Substitutions in a minibinder against a Yersinia DUF4232 protein

The starting design is a 64-residue helical minibinder that rests its second and third helices against strands and loops of a DUF4232 domain-containing protein from the Yersinia pseudotuberculosis complex.

Target sequence: MQRGCCFLRSTTTAGVALSVAMTLSASAWAISEQVTSARTVPDNDIVCHVAHLNARFDDKEGLFEGASQSGTLLILRNISARSCQVNAMPVVSFEGAGGQQLAVFRRVPRGMRQEPILSPVTVAAGAEVAVQLRWVAGDVFDGNNCVTPEKVVVTLLGGTLRLPFGRQMCAASGDTEFFSQAPVGPVTNEVQ

Starting design: MKELLESYLEKIKSKPVEEAEELYEELFNKFKQMKLGGLLNYKEQDLFYKYWFEIEKVIKKKKQ

The two are predicted to dock like this:
Amino acid sequence: MQRGCCFLRSTTTAGVALSVAMTLSASAWAISEQVTSARTVPDNDIVCHVAHLNARFDDKEGLFEGASQSGTLLILRNISARSCQVNAMPVVSFEGAGGQQLAVFRRVPRGMRQEPILSPVTVAAGAEVAVQLRWVAGDVFDGNNCVTPEKVVVTLLGGTLRLPFGRQMCAASGDTEFFSQAPVGPVTNEVQ
Amino acid sequence: MKELLESYLEKIKSKPVEEAEELYEELFNKFKQMKLGGLLNYKEQDLFYKYWFEIEKVIKKKKQ
């Protein structure tokens, strides 16, 4: 019954251990070994989790404003220490009061059978990328088809982001296509 | 896709507003997941938008 003695040889130490393992030393070792595969292309394999993204709007001081036109950049910053990828065309949707999903859809091109397949976009650690959004802000259509969503919802492979929106969007009566969206690209001062 | 959308529309028509709103959100989430997965062509997206317009009208009437 001297199992304890066996532990004594190390046990005491054991106790040690335990240390404590905690001593993140052991963790460090495990992490080190996983890091050795870093010379592979791990960044191409990793989707940006939304916990690693900071999202904001930048209106570029009215760059997108016209008579009844409006727009913004949705800017995503990778706040992690690793490169990761986002979808080239995130699914953008809008919520009204109480989180109700609104019939506010991206305008899709016509004349093609389906949208082009776009490669994921790599976002280096600390880097930013942008999604340009454009819409009609004034009621210039017959029939007053305007909404003012409380939030924009950005659905990515890595999860969902929500931002306050509070901006009027209008479309023709009976239309559900309210905005245009550019693919994820660099942060720019150009209207796309 | 049409069969799925028709099933949701018919259920939404027959349910009280609270259940109709739950079905509405459920359908919307299915659409988002399919769109995120690249599983929708333009014809399917147009079909969804047509049914969405009708479903929203039905729910609006139930709230009156």

Binder helix 2 lies across the target's strands, around Val91, Ser93, Gln101 and Thr155. Helix 3 meets the target's loops, at Ala103, Phe105, the stretch from Val108 to Glu115, and the region around Glu177. All structures and binding effects described here come from a prediction model, with no laboratory measurement behind them. Each mutant is made from, and compared with, the working design, meaning the best one so far.

1. Problem: In binder helix 3, Phe53 rests against target Gly174 and Thr176, while Lys63 only grazes target Gln100. What does F53Q/K63S do? Solution: The mutant is predicted to bind worse, and the starting design stays. The model cannot place it reliably, so its contacts are unknown. A polar glutamine may suit position 53 poorly, but its effect cannot be separated from the loss of the lysine.

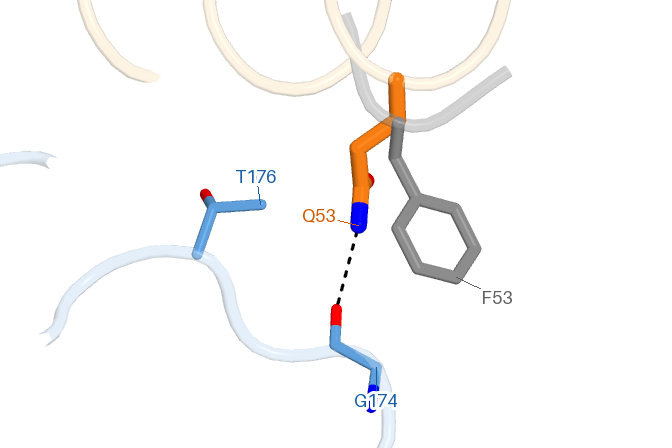
F53Q is shown with the old side chain in gray, the new one in orange, and target Gly174 and Thr176 in blue. Only one of the repeated predictions is pictured each time, with dashes for its possible hydrogen bonds; the description keeps to bonds found in a majority of the models.

2. Problem: Leu36 in binder helix 2 nestles among target Val91, Thr155, Leu156 and Leu157. How does L36P fare? Solution: Predicted affinity decreases, and Leu36 is kept. No dependable binding arrangement emerges. Proline lacks the backbone amide hydrogen that a helix uses, so it probably distorts helix 2 while also covering less of this largely hydrophobic patch.

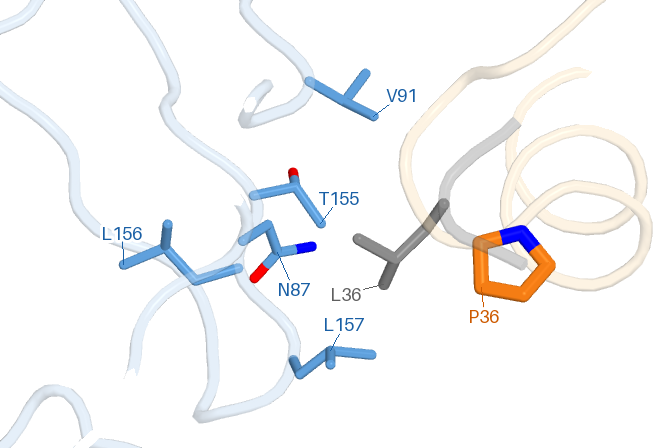
L36P is laid onto the earlier design's pose, beside target Asn87, Val91, Thr155, Leu156 and Leu157.

3. Problem: Binder Tyr42 lies along target Val108, Pro109 and Met112 through Glu115, and its backbone hydrogen-bonds to that of target Arg113. Binder Glu56 just brushes target Ala103. What follows from Y42N/E56R? Solution: By the model, this mutant is less likely to bind, and it is set aside. Its position on the target is uncertain. Asparagine plausibly offers the loop too little surface in place of an aromatic ring, though the charge reversal at position 56 may contribute.

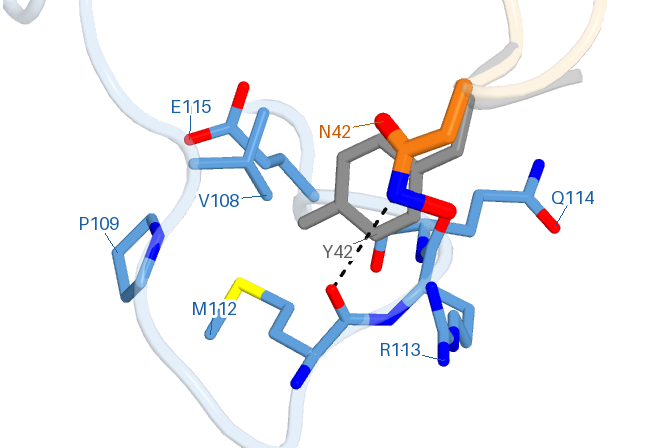
Y42N is shown with target Val108, Pro109, Met112, Arg113, Gln114 and Glu115.

4. Problem: Tyr24 in binder helix 2 leans on target Gln101 and hydrogen-bonds to its backbone. What is the effect of Y24R? Solution: Predicted affinity increases greatly, and Y24R enters the working design. Arg24 makes only glancing contact with target Gln100, and binder Phe28 loses its contact with target Phe105, so the contacts do not explain the gain. A flexible, charged side chain may simply be easier to accommodate here than a rigid ring.

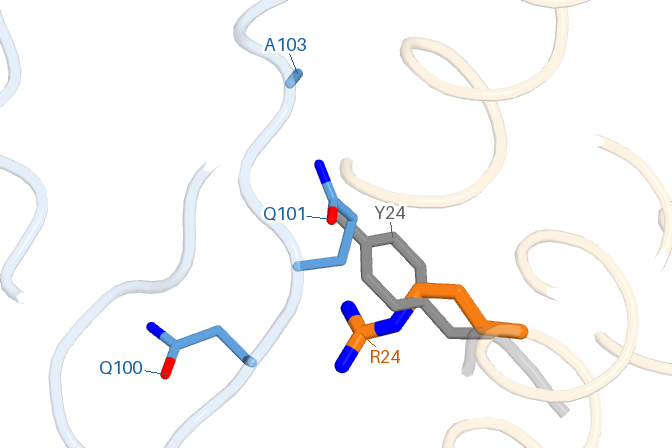
Y24R is shown near target Gln100, Gln101 and Ala103.

5. Problem: In the working design, Tyr49 of helix 3 touches target Phe105 and Glu177 and hydrogen-bonds to the backbone of target Arg106. What happens with Y49L? Solution: The modelled interface deteriorates sharply, so Tyr49 stays. Leucine still reaches target Phe105 and Glu177 but cannot form the hydrogen bond. Binder Phe28 regains target Phe105, while binder Gln45 loses its packing against target Val108. A purely nonpolar side chain seems ill matched to a site bordered by backbone groups and a carboxylate.

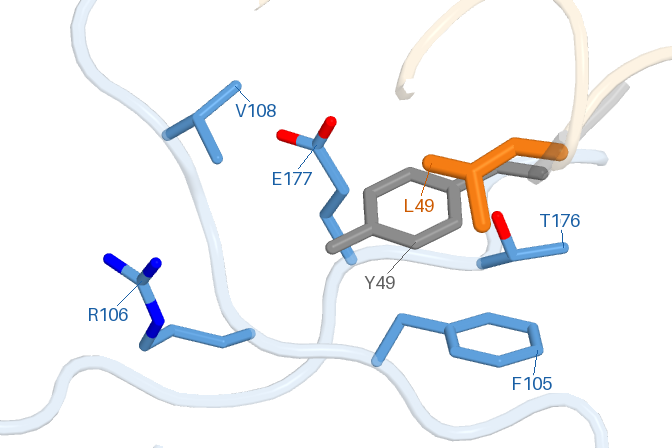
Y49L is shown among target Phe105, Arg106, Val108, Thr176 and Glu177.

6. Problem: Phe28 in binder helix 2 covers target Ser93 and Gln101, and binder Glu56 in helix 3 skims that same glutamine. How does F28I/E56R compare? Solution: The pair is predicted to be severely damaging and is not kept. The model settles on no trustworthy placement. Branched isoleucine may fail to reproduce the flat ring's fit on the strands, although E56R could share the blame.

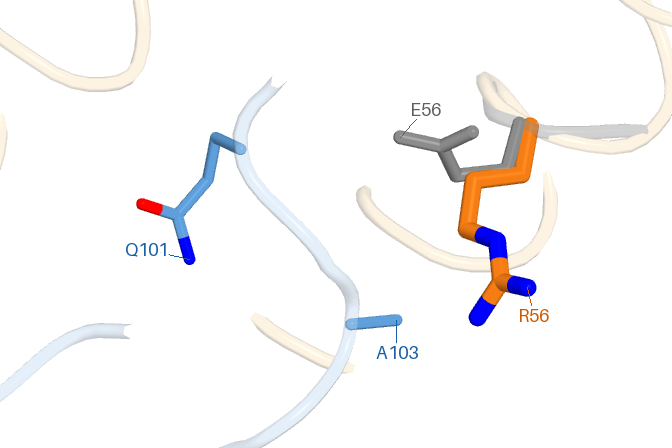
E56R is overlaid on the earlier design's pose, with target Gln101 and Ala103.

7. Problem: Binder Phe28 sits on target Ser93 and Gln101, while Gln45 in binder helix 3 touches target Val108 and hydrogen-bonds to target Glu115. What comes of F28L/Q45N? Solution: This mutant is predicted to bind far worse, leaving the working design unchanged. Its contacts cannot be read with confidence. Leucine gives up the aromatic face and asparagine shortens the amide's reach, and either could account for the loss.

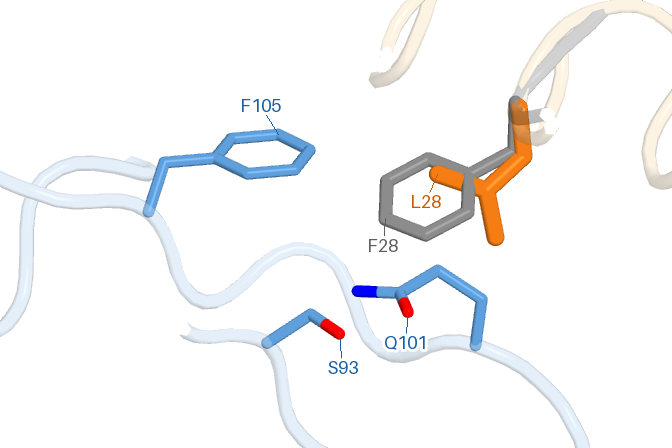
F28L is laid onto the earlier design's pose, next to target Ser93, Gln101 and Phe105.

8. Problem: Lys35 in binder helix 2 touches target Val91 and lies near the similarly charged target Arg106. Trp52 in binder helix 3 meets target Gln101, Ala103 and Phe105. What does K35Y/W52S bring? Solution: The model makes binding much less likely, and both substitutions are dropped. No reliable complex results. Tiny, polar serine probably leaves a gap against target Ala103 and Phe105, but the tyrosine's part is not isolated.

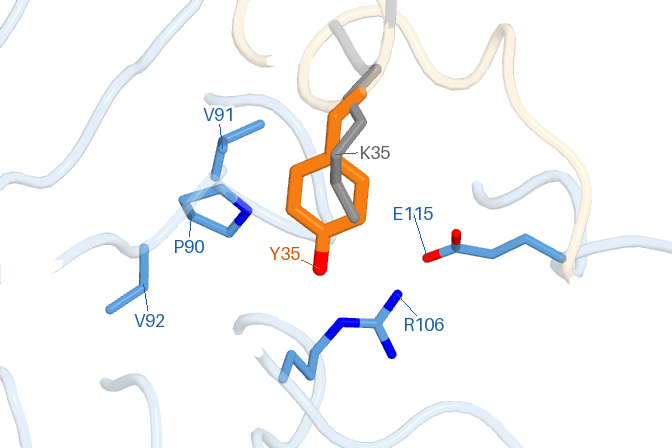
K35Y is superimposed on the earlier design's pose, with target Pro90, Val91, Val92, Arg106 and Glu115.

9. Problem: Binder Gln45 contacts target Val108 and hydrogen-bonds to target Glu115. How does the interface respond to Q45H? Solution: The modelled interface deteriorates, and glutamine is retained. His45 keeps the contact with target Val108 but loses the hydrogen bond, and the backbone bond between binder Tyr42 and target Arg113 also disappears. This suggests that glutamine's flexible amide helps hold the target loop against helix 3.

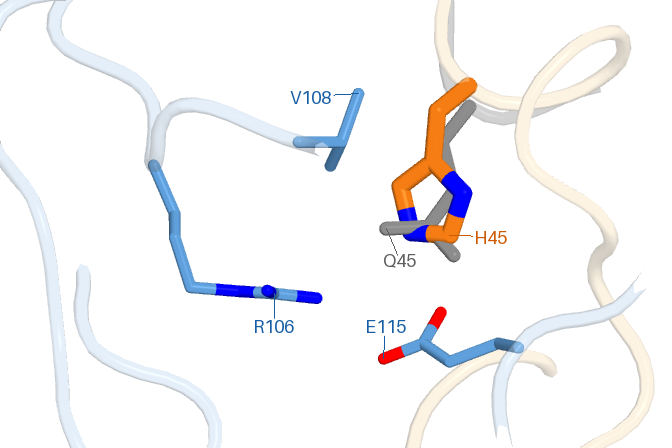
Q45H is shown with target Arg106, Val108 and Glu115.

10. Problem: Lys32 in binder helix 2 lies against target Val91. What results from K32F? Solution: Predicted affinity decreases steeply, so Lys32 remains. The model is unsure where the mutant sits. Although valine is a hydrophobic neighbor, the space beside it may admit a slender lysine chain more readily than a broad ring, which also lacks a polar tip.

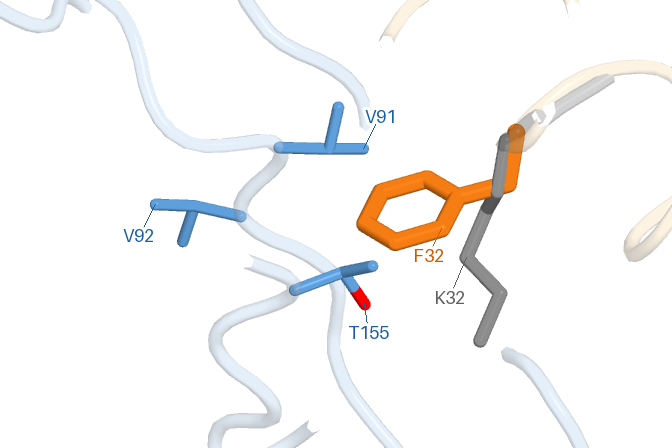
K32F is laid onto the earlier design's pose, near target Val91, Val92 and Thr155.

11. Problem: Phe48 in binder helix 3 presses against target Phe105. What does F48V change? Solution: The substitution is predicted to be highly damaging and is discarded. A well-defined docking position is lacking. Valine is probably too short to replace the contact between the aromatic rings, and it is also less favorable in a helix.

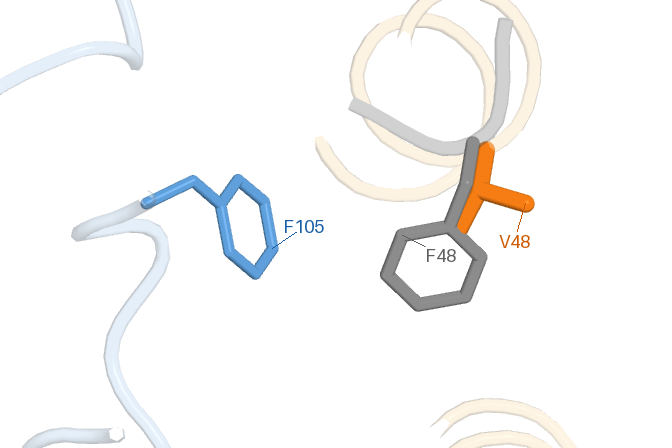
F48V is shown beside target Phe105.

12. Problem: Phe53 in binder helix 3 still rests on target Gly174 and Thr176. How does F53V turn out? Solution: The mutant is predicted to bind far better, and F53V joins Y24R in the working design. Val53 scarcely reaches target Thr176, so added contact is not the explanation. Perhaps a compact nonpolar residue lets the helix settle more comfortably beside this loop than phenylalanine or the longer, polar glutamine does.

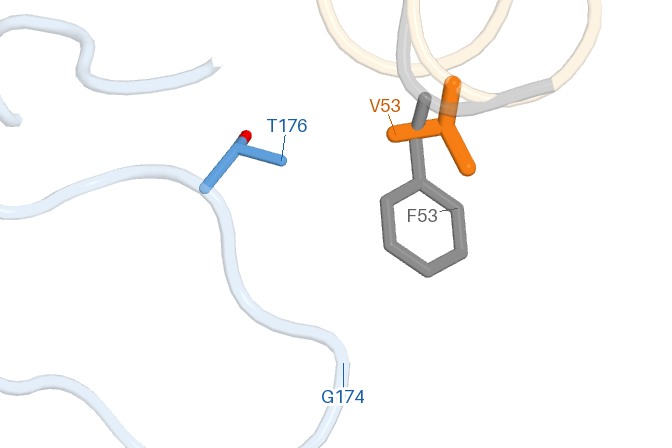
F53V is shown with target Gly174 and Thr176.

13. Problem: Binder Tyr49 continues to touch target Phe105 and Glu177 and to hydrogen-bond to the backbone of target Arg106. What about Y49K? Solution: It is predicted to be tolerated, with essentially no change, and the working design keeps tyrosine. Lys49 lies against target Phe105 and forms a salt bridge with target Glu177. Binder Tyr42 gains a hydrogen bond to target Glu115, while binder Gln45 no longer packs against target Val108. Set beside the leucine mutant, this suggests that position 49 needs packing combined with a polar interaction, which can take different forms.

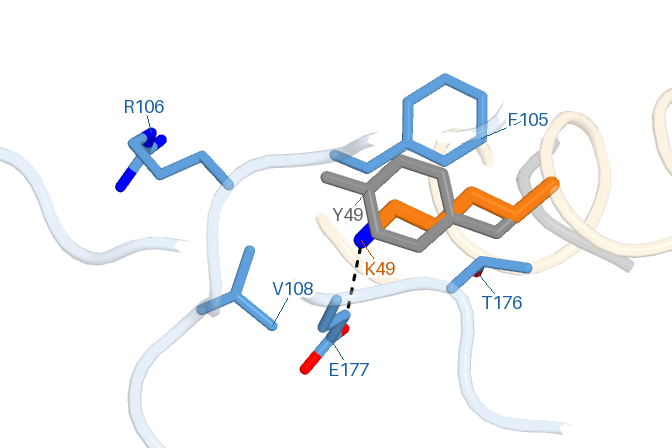
Y49K is shown among target Phe105, Arg106, Val108, Thr176 and Glu177.

14. Problem: Binder Lys35 touches target Val91 near the positive target Arg106, and binder Trp52 spans target Gln101, Ala103 and Phe105. Where does K35L/W52F lead? Solution: The modelled interface improves, and both substitutions are carried forward. Leu35 keeps the contact with target Val91 without the charge conflict. Phe52 holds target Ala103 and Phe105 but leaves Gln101, whose backbone now hydrogen-bonds to binder Arg24 and Glu25, with Glu25 also bonding to its side chain. Reduced repulsion and freer access to target Gln101 may both help, though neither substitution is tested alone.

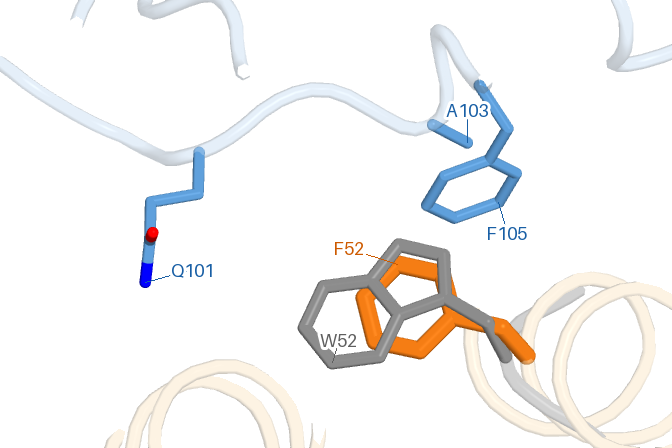
W52F is shown with target Gln101, Ala103 and Phe105.

15. Problem: In the working design, Phe28 now contacts target Ser93, Gln101 and Phe105. What is the outcome of F28H? Solution: By the model, the mutant is far less likely to bind, and Phe28 stays. No convincing placement is found. Histidine is flat but smaller and more polar, so this site appears to prefer a hydrophobic ring, consistent with the mutants carrying isoleucine or leucine here.

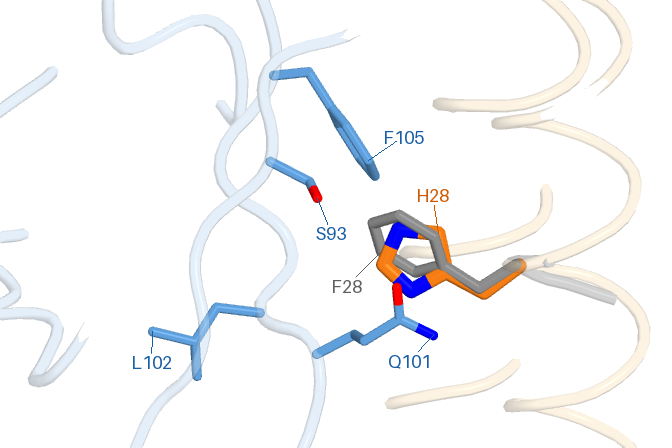
F28H is overlaid on the earlier design's pose, with target Ser93, Gln101, Leu102 and Phe105.

The best design in the series carries Y24R/K35L/W52F/F53V. It is predicted to bind far better than the start, and its interface is modelled with confidence.

Final design: MKELLESYLEKIKSKPVEEAEELREELFNKFKQMLLGGLLNYKEQDLFYKYFVEIEKVIKKKKQ

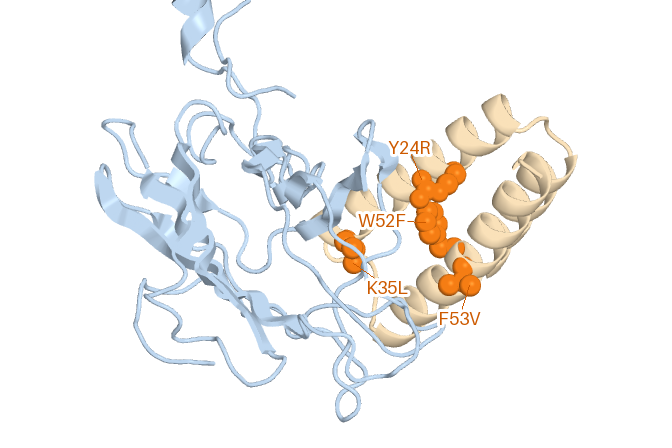
The whole final complex is shown with the target in pale blue, the binder in pale orange, and side chains that differ from the start as orange spheres.

What does this target want from a binder? Along helix 2, the predictions favor phenylalanine at 28, a slender lysine at 32, and leucines at 35 and 36 over target Val91. Position 24 does better with arginine than tyrosine, and in the final model binder Arg24, Glu25, Asn29 and Lys32 all hydrogen-bond to target Gln101.

Along helix 3, they favor aromatic rings at 48 and 52 against target Phe105, with binder Tyr42 and Gln45 holding the target loop from Val108 to Glu115. Position 49 suits a side chain that both packs and makes a polar contact, such as tyrosine or lysine, and position 53 suits a compact valine.

The predictions argue against histidine at 28 or 45, phenylalanine at 32, proline at 36, valine at 48 and leucine at 49. Small polar residues at 42 and 52 also look unfavorable, although the evidence there, as at 35, comes only from paired substitutions.